User: The target is the biofilm growth-associated repressor: MVTETPLEKPLDIGEIPLPAMEKRATEVAILLKTLAHPARLMLACTLAQGEFSVGELEAKLDIRQPTLSQQLGVLREAGIVDTRREAKQIFYRLAEDKAARLIEALYAIFCAPEENL

The starting design is a 67-residue minibinder: SPLSPEDLARDFALYEGLPVGAAEVADELEAASSGEERLEAMVEGLKIADRHVRRRLAEVRRRRRRQ

A model of the two together, with the target as the first chain:
């Protein structure tokens, strides 16, 4: 093949194998729907900055218990955040795979300097 | 060098959905005068992005049924 096109352009739905596109698009749609909620979006944007315990999140955000734990649970069930236990505390962070890439893109596009959130 | 099918699908929302959503709420983001207003515009942008991705997913499913 003598193609000269080294640049990759934005993805077109017709170029992607249909089974792989359908599966990943469904997963991405679930992530978008889960994040389209004020408390959950705030939590995800905060966790893009680092790993935090529930107490630290409560101190940083205007989200009180039990709502804070409930929304973190929804994020964990959707695969957006992971937990790590250390002694008597549970720490939350963004999951390392597709959720992290989506949140980084969200943060770059929607979240300006930190004073905006 | 070519993106895997998994990488292509993962980038779908980044290259089509999120930019569409961001464009639709750009005026609201620029006009926002508080963190709350900005957050609400972002949530609306995500709802629009979700709708876009689901619309494109329906197109994929329609083509797959024809194959």
């Amino acid at each position: 093949m003598v193609t000269e096109t080294p640049l990759e352009k934005p993805l077109d739905i017709g170029e992607i194998p249909l089974p792989a596109m359908e599966k990943r698009a469904t997963e991405v749609a679930i992530l978008l729907k889960t994040l389209a909620h004020p408390a959950r979006l705030m939590l995800a944007c905060t966790l893009a900055q680092g790993e935090f315990s529930v107490g630290e999140l409560e101190a940083k955000l205007d989200i009180r218990q039990p709502t804070l734990s409930q929304q973190l649970g929804v994020l964990r069930e959707a695969g957006i955040v992971d937990t790590r236990r250390e002694a008597k505390q549970i720490f939350y962070r963004l999951a390392e795979d597709k959720a992290a890439r989506l949140i980084e893109a969200l943060y770059a596009i929607f979240c300006a300097p930190e004073e905006n959130l | 060098s070519p993106l895997s099918p998994e990488d292509l699908a993962r980038d779908f929302a980044l290259y089509e959905g999120l930019p569409v959503g961001a464009a639709e709420v750009a005026d609201e983001l620029e006009a926002a005068s508080s963190g709350e207003e900005r957050l609400e515009a972002m949530v609306e942008g995500l709802k629009i992005a979700d709708r876009h991705v689901r619309r494109r997913l329906a197109e994929v499913r329609r083509r797959r049924r024809r194959q």

How does it sit?

Reply: Its second helix makes most of the contacts, running from L39, M42 and L46, which lie on target L41 and nearby hydrophobic residues, to R61 and R64, which form salt bridges with target E22. From the first helix, A22 and L29 meet target F110. Every structure and effect described here is computed by a model, not measured.

User: Binder L18 rests against target L102 and A105. Comment on whether L18Q favours or disfavours binding.

Reply: It disfavours predicted binding, so the starting design remains the incumbent, the best so far. The variant has no reliable pose. A polar amide probably suits this hydrophobic patch less well than leucine.

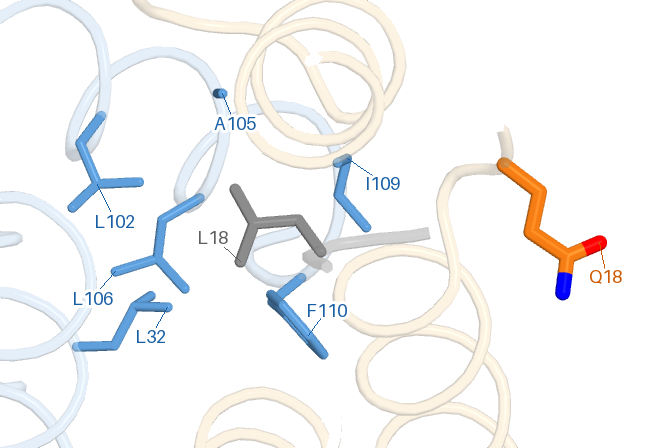
L18Q laid onto the earlier pose near target L102 and A105, with the old side chain gray, the new one orange and target residues blue. Each close-up shows one of several predicted models, with close polar atoms joined by dashes; some don't hold up in repeat predictions, and the text doesn't count them.

User: Binder V53 touches target A29 and L32. Does V53F reduce binding?

Reply: Yes, it is predicted to reduce it. The binder cannot be placed with confidence, perhaps because the ring is too bulky to fit against the target helix.

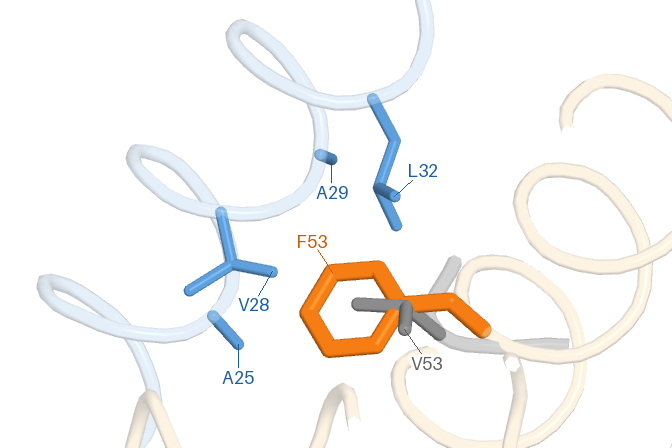
V53F with target A25, V28, A29 and L32.

User: Binder P19, in the first helix, makes no consistent target contact. Does P19A help or hurt?

Reply: It hurts predicted binding badly. No dependable pose emerges, and the contacts do not explain the loss.

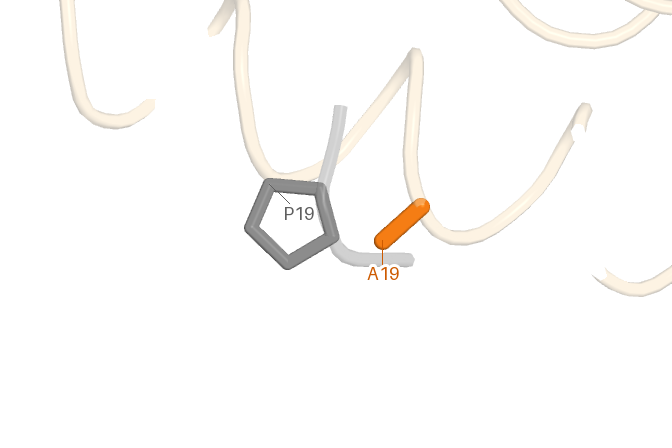
P19A, with no target residue close enough to draw.

User: Binder A22 lies against target F110. Does A22L favour or disfavour binding?

Reply: It strongly disfavours modelled binding. The placement becomes uncertain, which suggests that a methyl group fits beside the target's ring where leucine crowds it.

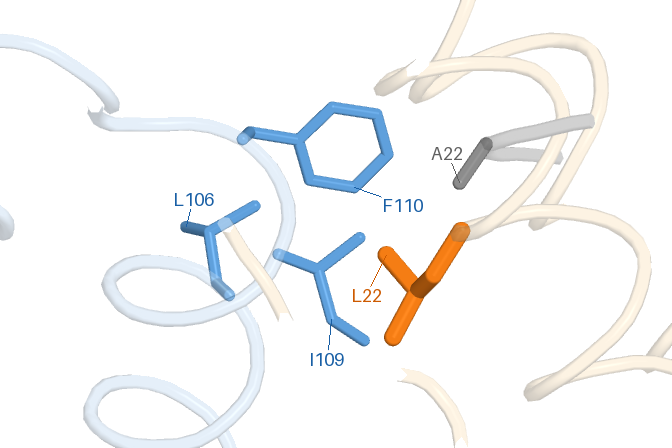
A22L laid onto the earlier pose, with target L106, I109 and F110.

User: Binder L46 sits among target L35, A36, L41 and L106. Does L46A reduce binding?

Reply: Yes, predicted binding falls sharply, and no convincing pose remains. Alanine probably leaves a gap in the middle of this hydrophobic cluster.

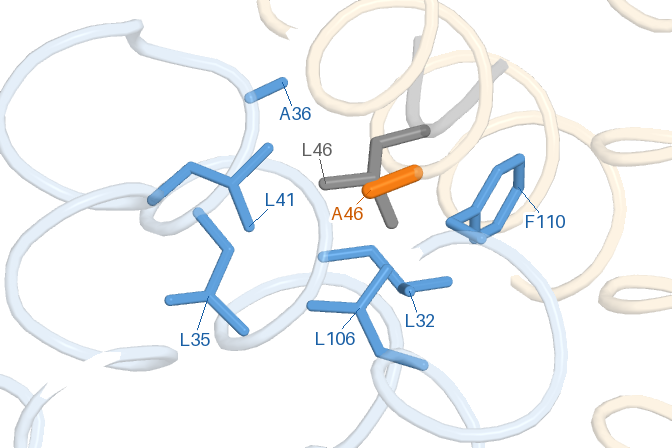
L46A laid onto the earlier pose, with target L35, A36, L41 and L106.

User: Binder L39 contacts target P38, L41 and M42. Does L39F help or hurt?

Reply: It hurts, by prediction, and the pose is unreliable. Both side chains are hydrophobic, so the likely problem is a flat, larger ring where branched leucine fits.

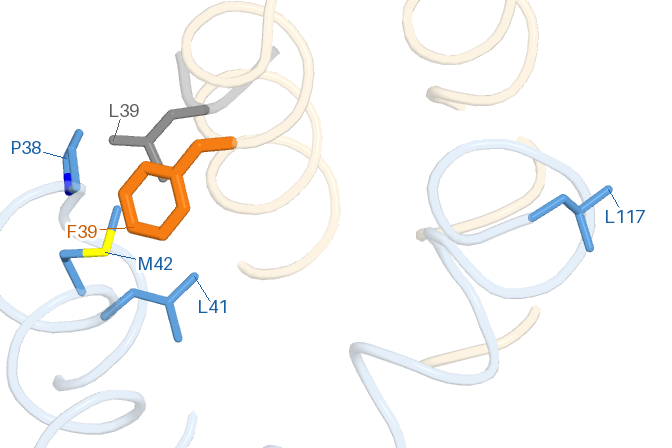
L39F with target P38, L41 and M42.

User: Binder R56, in the second helix, has no steady partner on the target. Is R56T favourable or unfavourable?

Reply: It strongly favours predicted binding, and this variant becomes the incumbent. T56 only grazes target I13, but the pose shifts. Binder V53 gains target V28 and binder V60 gains target E22, while binder L18 leaves target L102 and binder R38 loses its hydrogen bond to the target F110 backbone. Removing a long, charged side chain may let the helix settle differently.

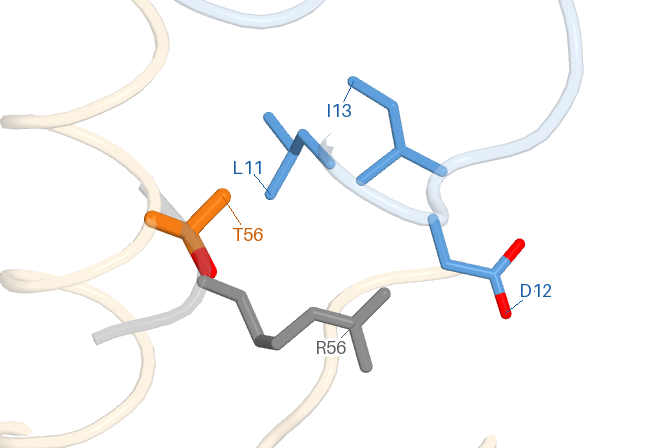
R56T with target L11, D12 and I13.

User: With T56 in place, binder R63 just brushes target L18. Does R63L reduce binding?

Reply: Yes, computed binding drops steeply, with no trustworthy pose. So faint a contact does not account for a loss that large.

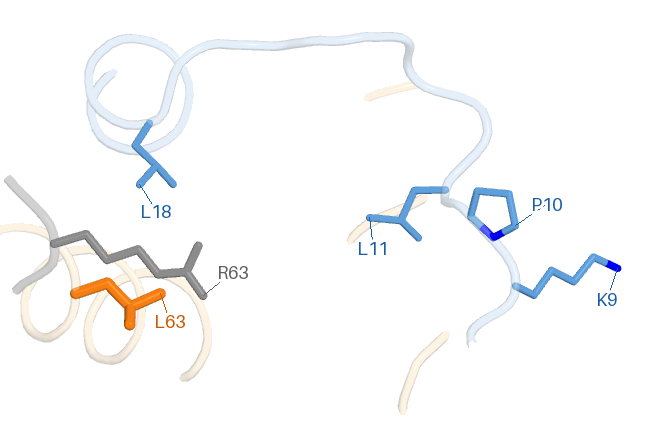
R63L with target K9, P10, L11 and L18.

User: Binder L29 leans on target F110. Does L29D help or hurt?

Reply: It is predicted to hurt a great deal. The binder finds no clear position, probably because burying a carboxylate against an aromatic ring is costly and replaces a good hydrophobic contact.

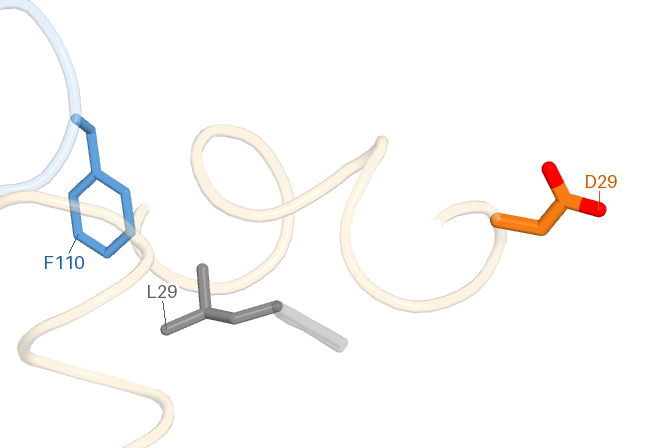
L29D laid onto the earlier pose beside target F110.

User: Binder V60 nestles against target L18, M21 and E22. Comment on whether V60F favours binding.

Reply: It heavily disfavours predicted binding and leaves the pose in doubt. Valine may already fill the space, so that a ring would push the helices apart.

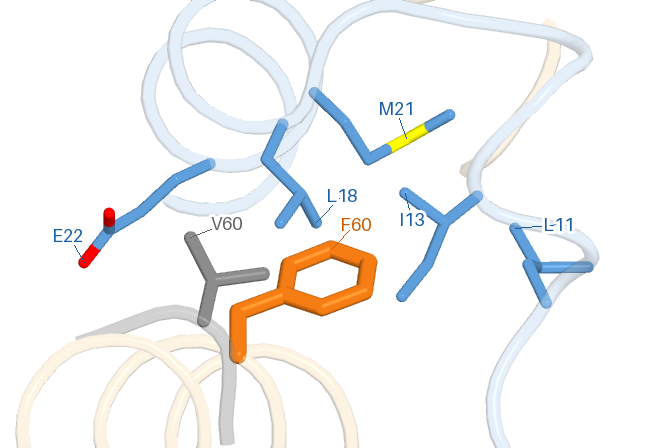
V60F with target L11, I13, L18, M21 and E22.

User: Binder D50 lies against target K33. Does D50M reduce binding?

Reply: Yes, the predicted reduction is large, and the variant has no secure placement. A negative charge plausibly suits the neighbouring lysine, although the incumbent shows no salt bridge there.

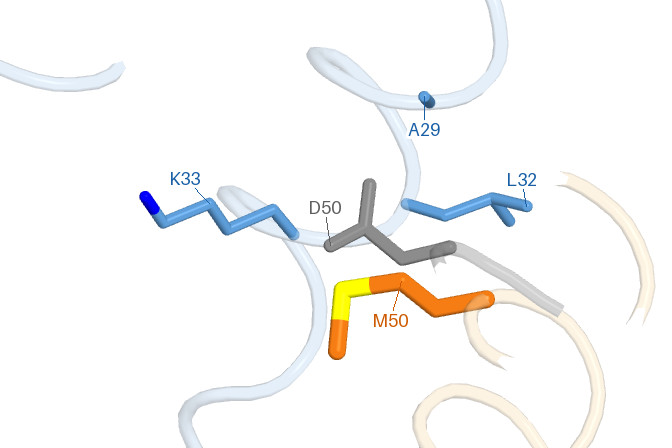
D50M with target A29, L32 and K33.

User: Binder R64 touches target L18, P19 and E22, forming a salt bridge with that glutamate. Does R64Y help or hurt?

Reply: It hurts modelled binding severely. Y64 keeps only target L18, and the pose shifts. Binder L18 gains target A105 and I109, and binder V60 gains target I13, but binder A49 and V53 lose target L32, and binder D50 loses target K33. The salt bridge probably helps hold the second helix in register.

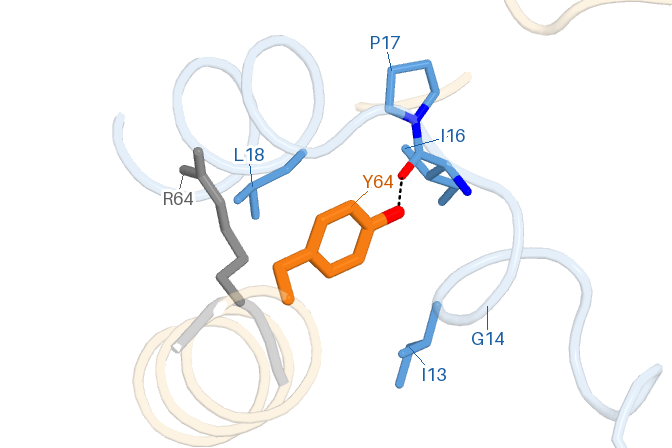
R64Y with the old binder laid onto the new pose, near target I13, I16, P17 and L18.

User: Binder E59 has no lasting contact with the target. Does E59S favour or disfavour binding?

Reply: It disfavours it in the prediction. S59 finds no steady partner either, the pose moves, and binder V53 loses target L32. Serine's weaker preference for helices may contribute, but no direct contact explains the result.

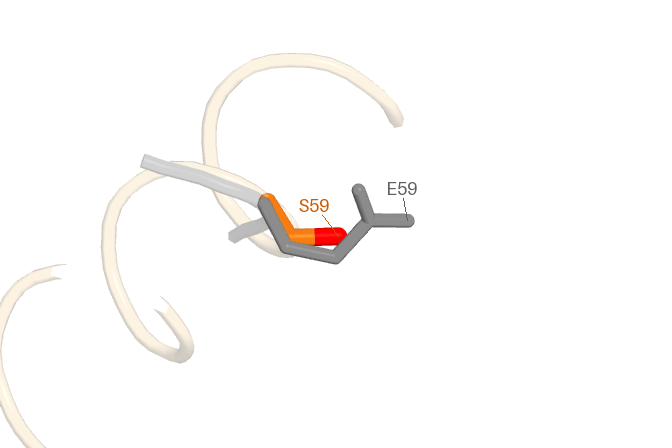
E59S with the old binder laid onto the new pose and no target residue near enough to draw.

User: Binder P19 still lacks a consistent target contact. Does P19Y reduce binding?

Reply: No, it greatly increases predicted binding, and Y19 joins T56 in the incumbent. The tyrosine only skims target I109, but the pose shifts, and binder P5, E6 and A9 now meet target P17, R24 and A20, respectively. The benefit seems indirect, coming through the placement of the first helix. Since alanine here fares badly in the starting design, simply removing proline is unlikely to be the reason.

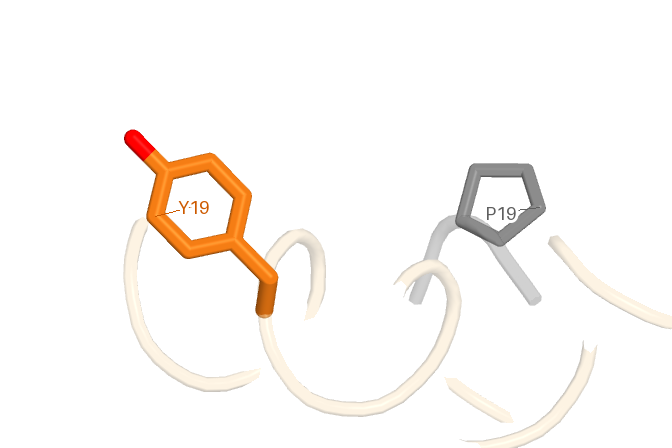
P19Y with the old binder laid onto the new pose and no target residue within drawing range.

User: Binder V53 now touches target A25, V28, A29 and L32. Does V53I help or hurt?

Reply: It hurts greatly in the model, leaving no reliable pose. Isoleucine adds just one carbon, so together with the phenylalanine result this suggests a site closely fitted to valine.

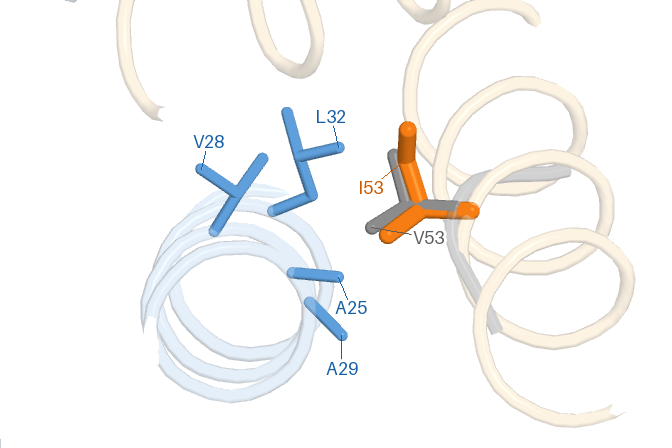
V53I with target A25, V28, A29 and L32.

User: Binder R10 rests on target R24, close to the like charge of target R101. Is R10F favourable or unfavourable?

Reply: It favours predicted binding, and F10 is carried into the incumbent. The ring keeps target R24 and also packs against target V28, L31, K98 and R101, while binder A49 loses target L32. The change probably relieves charge repulsion while covering hydrophobic surface, including the carbon stems of the basic side chains.

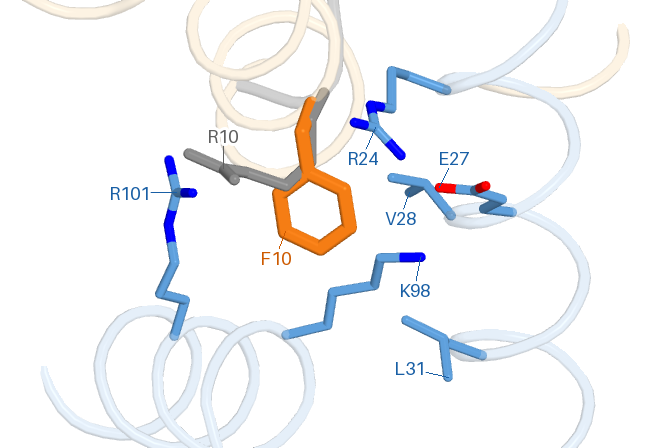
R10F with target R24, V28, L31, K98 and R101.

User: Binder K47 makes only glancing contact with target A36. Does K47L reduce binding?

Reply: No, predicted binding holds about level, and the incumbent keeps K47. Leucine packs against target A36, and binder R54 is no longer near the like charge of target K33. However, target L11 loses its contact with binder T56 and its backbone hydrogen bond with binder R63. The gains and losses may cancel.

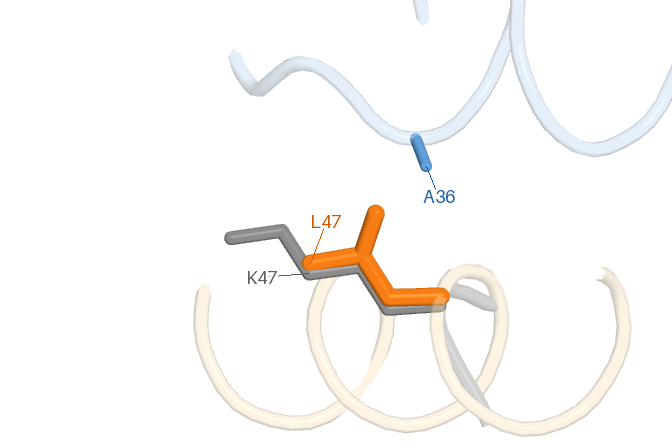
K47L beside target A36.

User: Binder D11 forms a salt bridge with target R101. Does D11Y help or hurt?

Reply: Neither, as predicted binding is about the same, so the incumbent stands. Tyrosine lies against target L7 and R101 and hydrogen bonds to that arginine, perhaps making up for the salt bridge. Binder T56's packing and binder R63's hydrogen bond with target L11 are again lost.

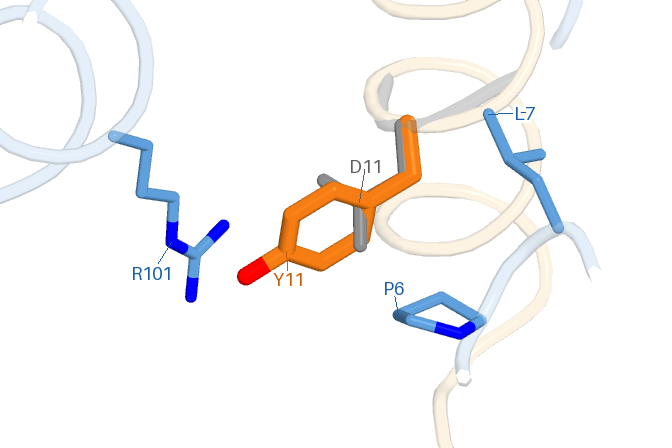
D11Y with target P6, L7 and R101.

User: Which design is best overall?

Reply: The one carrying R56T, P19Y and R10F, which has a confidently modelled interface and is predicted to bind far better than the start: SPLSPEDLAFDFALYEGLYVGAAEVADELEAASSGEERLEAMVEGLKIADRHVRRTLAEVRRRRRRQ

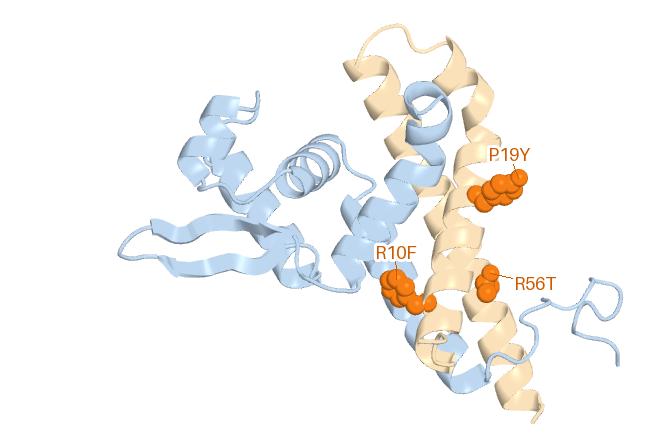
The whole final complex, with the target pale blue, the binder pale orange and the side chains from R10F, P19Y and R56T as orange spheres.

User: What does this target want from a binder?

Reply: The predictions favour two helices with a closely fitted hydrophobic face. On the binder, that means leucine at 46 for the cluster around target L35 and L41, at 39 beside target P38, and at 18 and 29 around target F110. They favour small side chains where space appears tight: alanine at binder 22 and valine at 53 and 60. Phenylalanine does better than arginine at binder 10, where target V28 and L31 lie among basic residues.

Around that face, they favour complementary charge, with binder R64 at target E22 and binder D50 near target K33. Binder E59 and R63 are also worth keeping, and both reach target L11 in the final design. Threonine at binder 56 and tyrosine at 19 bring the largest predicted gains, apparently by adjusting the pose, so positions with little direct contact deserve attention. Binder positions 11 and 47 accept tyrosine and leucine, respectively, without clear benefit.

The predictions argue against enlarging the snugly packed residues, shrinking binder L46, putting polar groups at binder 18 or 29, placing alanine at binder 19, and trading the charges at binder 50, 63 or 64 for hydrophobic bulk.